# Rieske-domain minibinder: a helical pair on a tyrosine and proline surface

A tyrosine on a target helix stands out at this site, offering both a broad aromatic face and a polar hydroxyl. It belongs to a bacterial Rieske (2Fe-2S) domain-containing protein, and the binder is a 73-residue minibinder.

Target sequence: MKSTDQLKNEHEGIKIVFRVLRKMCESLQSNQTIDTGHFEGILEFFEIFVDKCHHGKEEDLLFPAMEQAGIPRQGPIEAMLSEHTTGRGHIKAIRRKFARFQSGDTAVSGALADECEQYILLMLDHIYKENNILYPMGEARFSRETDEKLYQDFDTLETERIGTGKHEAFHQMIDELTQIYLD

Starting binder sequence: MVDEEEKQFYIDKMIGALFKAVPYSASDPELVKELVEILLEMDEVDDEEEFKELYEEFMRLFEEYIKKKLGRR

Backbone model:
Amino acid sequence: MKSTDQLKNEHEGIKIVFRVLRKMCESLQSNQTIDTGHFEGILEFFEIFVDKCHHGKEEDLLFPAMEQAGIPRQGPIEAMLSEHTTGRGHIKAIRRKFARFQSGDTAVSGALADECEQYILLMLDHIYKENNILYPMGEARFSRETDEKLYQDFDTLETERIGTGKHEAFHQMIDELTQIYLD
Amino acid sequence: MVDEEEKQFYIDKMIGALFKAVPYSASDPELVKELVEILLEMDEVDDEEEFKELYEEFMRLFEEYIKKKLGRR
């Protein structure tokens, strides 16, 4: 379906950024330097692309449509919403530890890397459950009209939450970081 | 005819159990796909005996999945 295919494509980009972040975490754990500009770009990606945009589409549009189609809120949807909240907590903790790192507190490097790894592990399991369990359940229940409306409303939400052109800028960032860190 | 409230109760419980049992790194993707397909069939079925057969098949495969996951750790 158009709606869930868009979100699955976004998951692929998110997983690439996790691979880049893990490379930077290896450097942090070895007390090596990192490119703080690249790290800041990754944090903006988590705060804006992942949380405000991607999770916003799910929380405000997709999950309500799944509930209306008969998927229970108190089971799988509540579990996903809880994991979104936990992920936001990790993003905030990463932001705080990164600020300490930038101010010269190199003793935080290990804790910063550990927080990043906790976020990555949470999100990889989260993405797996969405792609392989929750999204198929929704796709089986959605009409073509529901899918088309979700797809159109996702575009509106992107414009309202992150502005025109920001989604493309994040894709360009992913491509650049891939060439630098992942070859 | 399966009661829609009872049907939804069982499906909800089975989805929740599957969610708690599927870690990213230890998943058996083919078995997970099979379990999800059974859930999708159960959602479409009106016949009480057919629904019960699918439930029993899901539980059999799910218990096998749990044993495999725990026994391999």

That tyrosine is the target's Y128. Around it lie the target's L121, L124, D125 and I133. Further along come a proline-rich loop, with P72 and nearby P76, and a patch formed by M137, A140 and R141.

The starting binder covers this surface with its first two helices and the loop between them. In helix 1, D12 meets target P72, I15 meets P76 and M137, and L18 and F19 reach I133. In the loop, V22, Y24 and S27 gather around Y128. In helix 2, V32 and V36 lie against I133, L40 covers M137 and A140, and D43 forms a salt bridge with R141.

All structures and outcomes here are computed, not measured: each shift in binding reflects how a structure prediction model rates that variant's interface. Whether any of these designs binds in reality is unknown. Each variant is compared with the reference, meaning the best design so far.

## P23S

P23 sits in the binder's loop between helices 1 and 2. Changing it to serine improves predicted binding, and the variant becomes the reference. The proline only grazes target D125; the serine lies lightly against both D125 and Y128. These contacts are too slight to explain the gain fully, though a small polar side chain plausibly suits a neighborhood with an acid and a tyrosine hydroxyl.

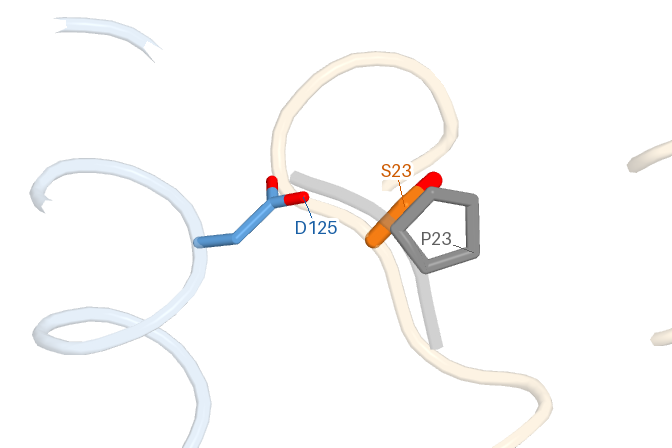
Close-up of P23S beside target residue D125, with the old side chain in gray, the new one in orange and the target in blue. Here and below, any dashes link polar atoms that lie close in one sampled model; the text counts only contacts that most of the models share.

## A26R

A26 is in the same binder loop, and this change swaps its small side chain for a long, positively charged one. Predicted binding is unchanged, so the reference stays as it is. Neither alanine nor arginine holds a steady contact with the target. Elsewhere, the binder's F19 loses its contact with target A79, with no visible effect on the outcome. An arginine that finds no partner probably has little to contribute.

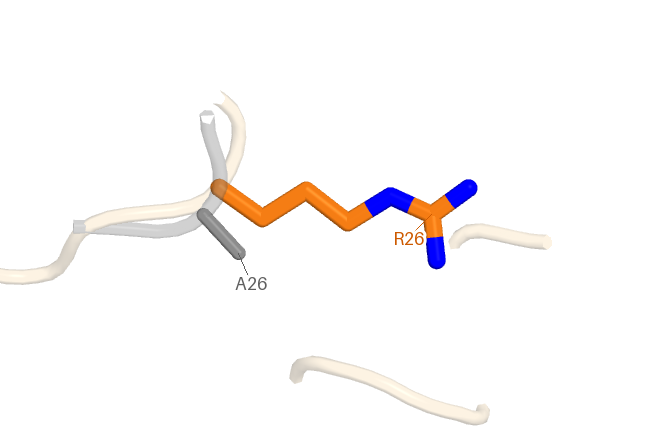
Close-up of A26R, with no target residue close enough to be drawn.

## L40V

On helix 2 of the binder, L40 rests against target M137 and A140. Shortening it to valine leaves predicted binding about where it was, and the reference is kept. V40 still touches A140 but no longer reaches M137, as might be expected of a smaller side chain. It remains nonpolar, which may be why the loss is tolerated.

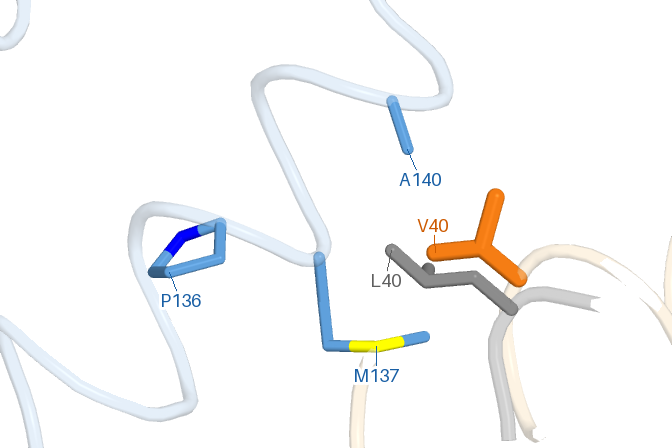
Close-up of L40V with target residues P136, M137 and A140.

## Y24K

Y24, in the binder's loop, lies against target L124, D125 and Y128, and its backbone hydrogen-bonds to D125. Replacing it with lysine reduces predicted binding, and the variant is not carried forward. The backbone hydrogen bond survives, but the side-chain contacts vanish, and the binder's S27 also loses its contact with Y128. Lysine's positive charge could in principle suit D125, yet it does not appear to make up for the lost aromatic surface.

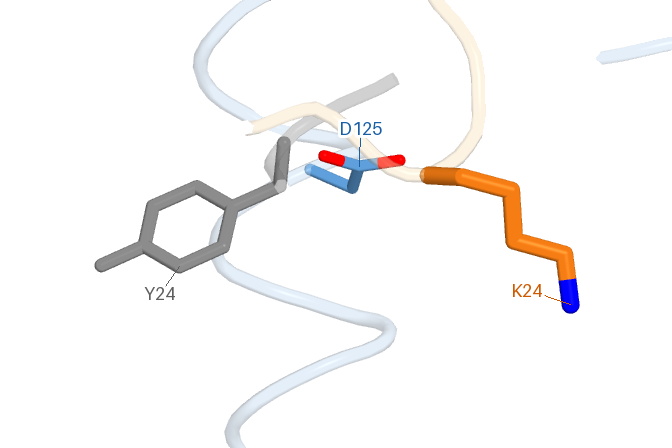
Close-up of Y24K with target residue D125, the old binder laid onto the new pose.

## V32Y

V32 is on helix 2 of the binder, lightly touching target Y128, N132 and I133. Changing it to tyrosine is expected to hurt binding badly, and the reference stands. The model no longer places the binder with any confidence, so there are no new contacts to interpret. Tyrosine is much larger than valine and carries a polar hydroxyl; the likeliest problem is that this bulk does not fit in the space valine occupies.

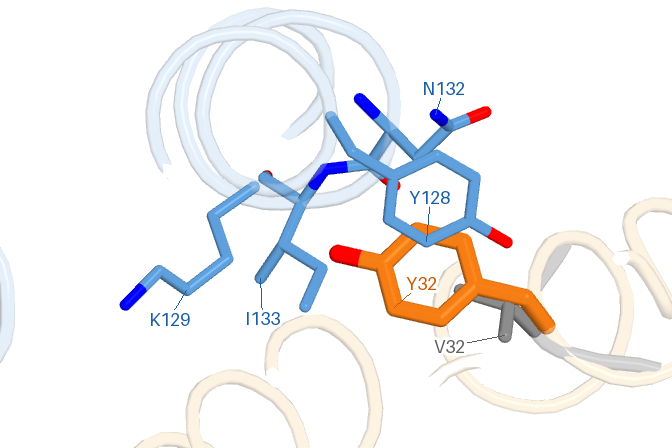
Close-up of V32Y with target residues Y128, K129, N132 and I133, the variant laid onto the earlier design's pose.

## S27G

The binder's S27, near the end of the loop, lies against target Y128. With glycine there instead, predicted binding holds level and the reference does not move. The side-chain contact disappears, but the backbone of G27 now hydrogen-bonds to Y128. One interaction with the tyrosine seems to stand in for another, which may explain the even result.

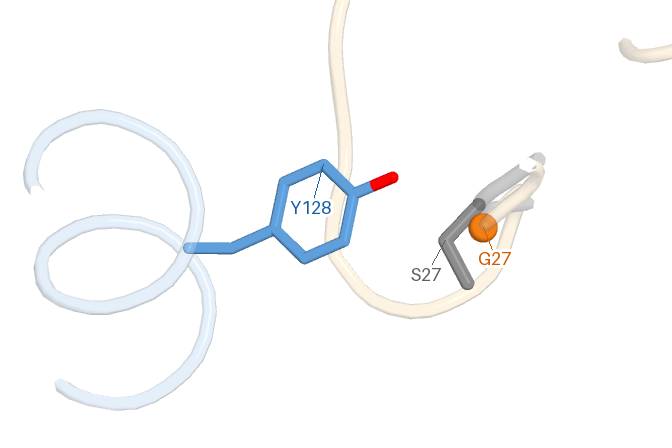
Close-up of S27G with target residue Y128.

## D43Y

Toward the far end of the binder's contact surface on helix 2, D43 forms a salt bridge with target R141. The change to tyrosine makes no real difference to predicted binding, and the reference is retained. Y43 gives up the charge pairing but hydrogen-bonds to R141 and lies against it. An aromatic, partly polar side chain can apparently replace the acid here without net gain or loss.

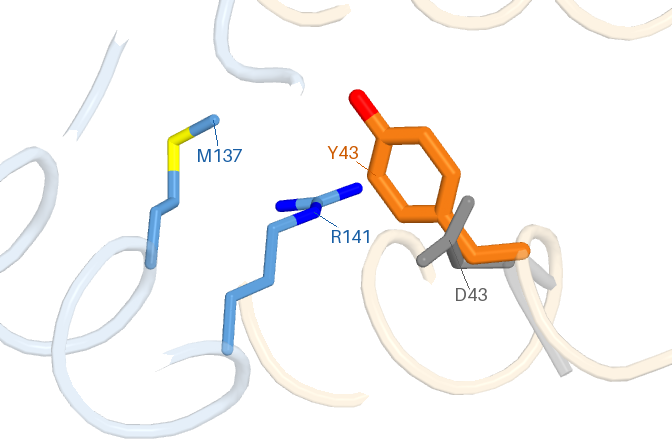
Close-up of D43Y with target residues M137 and R141.

## D43L

The same binder position now receives leucine, and predicted binding is greatly improved; this variant becomes the reference. L43 loses the salt bridge but lies against R141, whose side chain has a long nonpolar stretch as well as its charge. New contacts also appear on helix 1 of the binder: the side chains of Q8 and D12 hydrogen-bond to the backbone of target G70 and Q74, and I11 meets P72. Y43 touched R141 too without helping, so that contact alone cannot account for the gain. The added helix 1 contacts may matter, but the model does not show how the change brings them about.

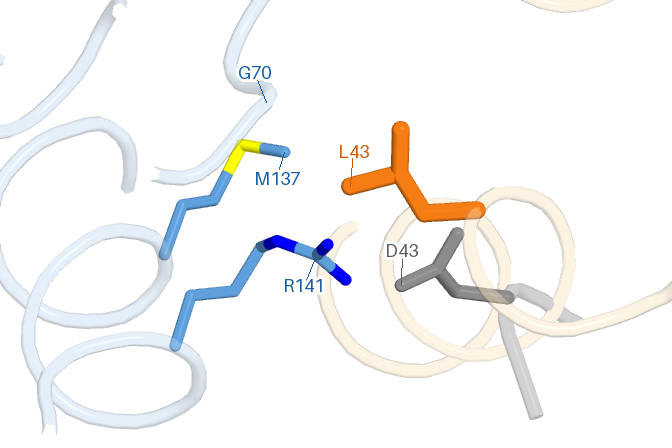
Close-up of D43L with target residues G70, M137 and R141.

## A26R with L43 in place

The arginine change in the binder's loop returns, now on the reference carrying S23 and L43. Predicted binding is again unchanged, and the reference stays. As before, neither A26 nor R26 makes a steady contact with the target. The improved interface around it has not given this arginine a partner, which is consistent with its lack of effect.

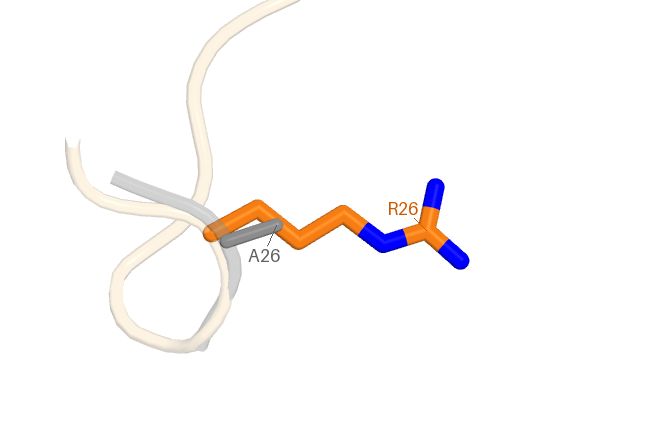
Close-up of A26R on the design carrying L43, with no target residue close enough to be drawn.

## L18Y

L18, on helix 1 of the binder, lies against target I133, one nonpolar side chain against another. Changing it to tyrosine sharply reduces predicted binding, and the reference is kept. The binder's placement becomes too uncertain for its contacts to be read. The larger, more polar side chain is probably a poor match for the space beside I133, although the missing pose leaves this a guess.

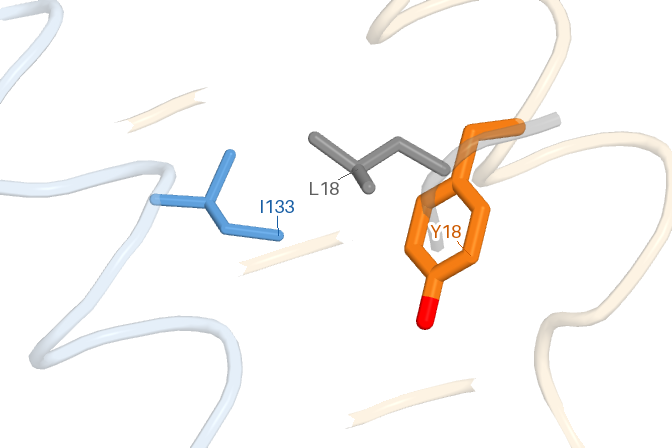
Close-up of L18Y with target residue I133.

## D12G

D12 faces the proline-rich loop from helix 1 of the binder. It touches target P72 and Q74, and its side chain hydrogen-bonds to the backbone of Q74 and G75. Even so, removing that side chain with glycine improves predicted binding, and the variant becomes the reference. G12 keeps only slight contact with P72, Q74, G75 and P76. Elsewhere in the binder, Y24 gains L121 and L39 gains M137, while I15 loses P72. Perhaps the smaller residue lets the binder settle better overall, at the price of its local hydrogen bonds.

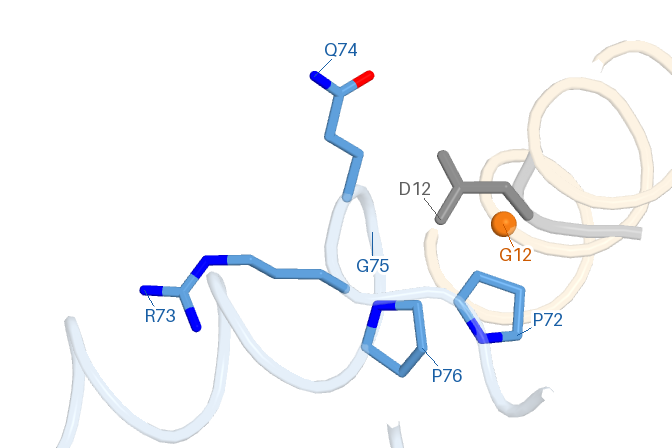
Close-up of D12G with target residues P72, R73, Q74, G75 and P76.

## R73Q

This R73 is the binder's last residue, not the target's R73 in the proline-rich loop. Turning it into glutamine removes a positive charge but leaves predicted binding the same, and the reference carries on. Neither side chain has a steady contact with the target. With no partner nearby, the loss of charge has little obvious way to matter.

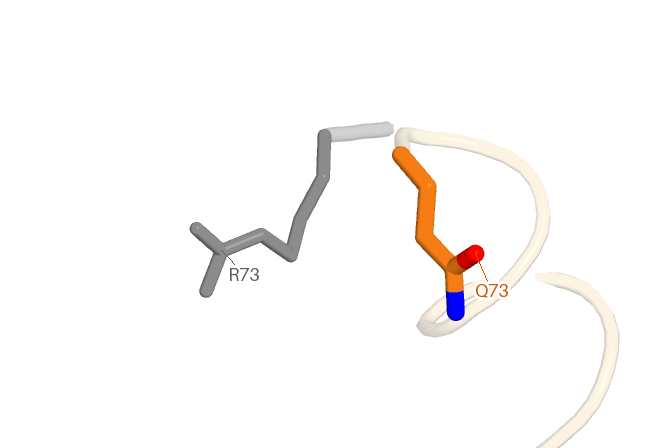
Close-up of R73Q in the binder, with no target residue close enough to be drawn.

## P29D

P29 opens helix 2 of the binder and only brushes target Y128. As aspartate, it produces no meaningful shift in predicted binding, so the reference remains. D29 gains a hydrogen bond to Y128, but the binder's Y24 loses its contacts with L121 and Y128. The new polar interaction may simply be offset by the reduced aromatic and nonpolar contact.

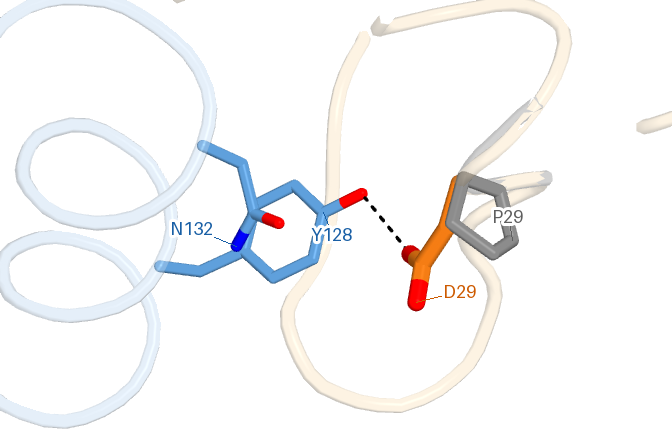
Close-up of P29D with target residues Y128 and N132.

## G12F

Position 12 on the binder's helix 1 is now glycine, close to the target's proline-rich loop. Putting phenylalanine there is expected to hurt binding severely, and the reference is left alone. F12 does make contacts of its own, with target I71, P72 and M137. In exchange, Q8 loses its hydrogen bond to the backbone of G70 and its contact with P72, and I11 also loses P72. The large ring probably pushes in where there is little room, disturbing its neighbors on the helix.

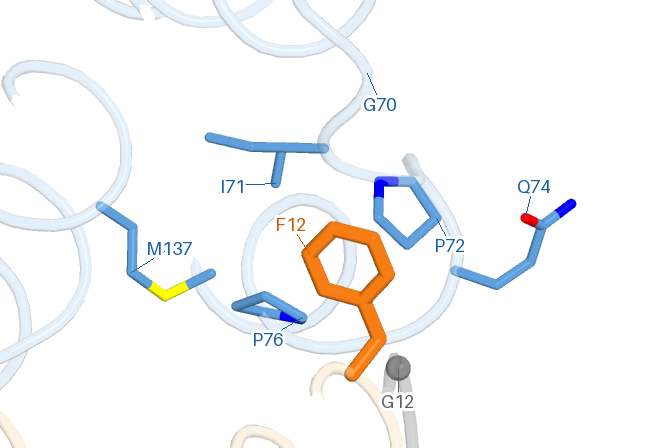
Close-up of G12F with target residues G70, I71, P72, Q74, P76 and M137.

## A26R with G12 in place

On the reference carrying S23, L43 and G12, arginine at binder position 26 still leaves predicted binding unchanged, and the reference is kept. This time R26 does find partners: it forms a salt bridge with target D125 and lies against Y128, while S23 hydrogen-bonds to D125. Y24, however, loses L121, L124 and its backbone hydrogen bond to D125. The favorable charge pairing seems to be paid for by the neighboring tyrosine.

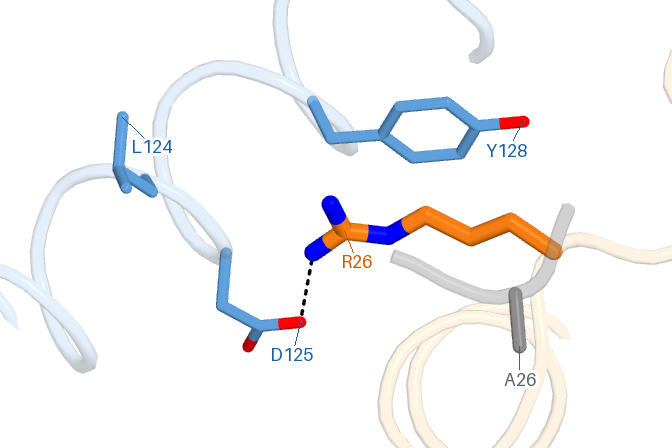
Close-up of A26R on the design carrying G12, with target residues L124, D125 and Y128.

## I11V

I11 on helix 1 of the binder lies against target P72. Trimming it to valine has no appreciable effect on predicted binding, and the reference stays in place. V11 keeps the contact with P72, although the binder's L39 loses M137. Both residues are nonpolar and similar in shape, so it is reasonable that either serves beside a proline.

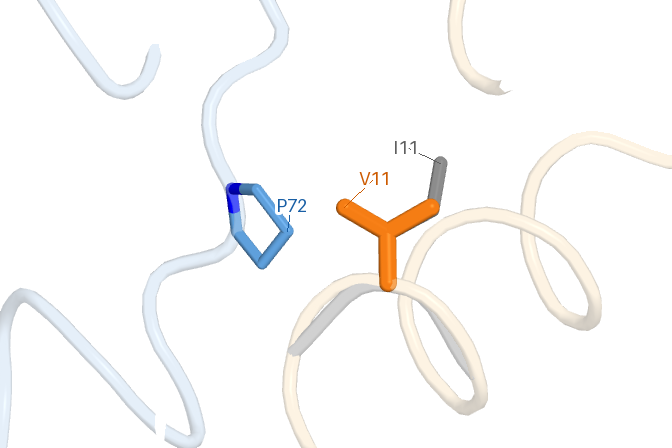
Close-up of I11V with target residue P72.

## F9Y

F9 is also on helix 1 of the binder but has no steady contact with the target. Changing it to tyrosine adds a hydroxyl and leaves predicted binding level, with the reference unaltered. Y9 does not reach the target either, so the added polarity has no visible partner at the interface.

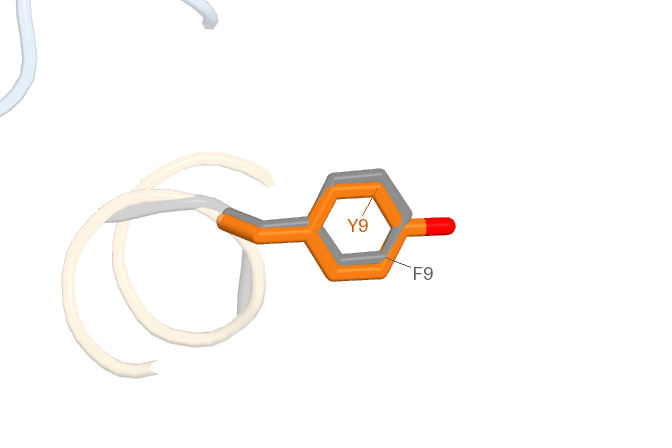
Close-up of F9Y, with no target residue close enough to be drawn.

## The final design

The overall best is the reference carrying P23S, D43L and D12G. Its predicted binding is far better than that of the starting design, and its interface is modelled with confidence.

Final binder sequence: MVDEEEKQFYIGKMIGALFKAVSYSASDPELVKELVEILLEMLEVDDEEEFKELYEEFMRLFEEYIKKKLGRR

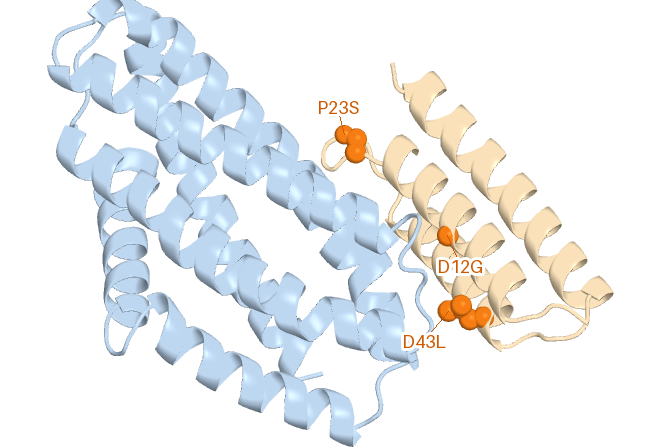
The whole final complex, with the target in pale blue, the binder in pale orange and the side chains that differ from the start as orange spheres.

## What this target wants from a binder

The predictions favor an aromatic residue at binder position 24, where Y24 covers target L121, L124, D125 and Y128. Lysine there kept the backbone hydrogen bond but was still expected to bind less well. Beside it, serine at position 23 is preferred to proline, for reasons the contacts only partly show.

Along I133, the binder does best with compact nonpolar side chains. L18 and V32 both sit there, and tyrosine at either position is predicted to be very damaging. F19, V22 and V36 also meet I133 in the final model, but they were never varied, so their importance is inferred from contacts alone.

Near the proline-rich loop, position 12 should stay small. Glycine is favored over aspartate, and phenylalanine is strongly disfavored even though it makes contacts. Next to it, position 11 needs a nonpolar residue that can meet P72, and isoleucine and valine serve equally well. Q8 adds a side-chain hydrogen bond to the backbone of G70.

At R141, leucine at position 43 is strongly favored over aspartate, while tyrosine does no better than the acid. The obvious charge pairing is therefore not the best choice here, particularly as E44 forms a salt bridge with R141 in the final model. Position 40 accepts leucine or valine against A140.

Some positions offer little to gain from the changes tried. Arginine at 26 made no difference on three successive references, even when it paired with D125, and the changes at 9, 27, 29 and 73 were also neutral. The broader caution is to avoid bulk in tight places, and not to count a new hydrogen bond or salt bridge as progress if Y24 loses its hold in return.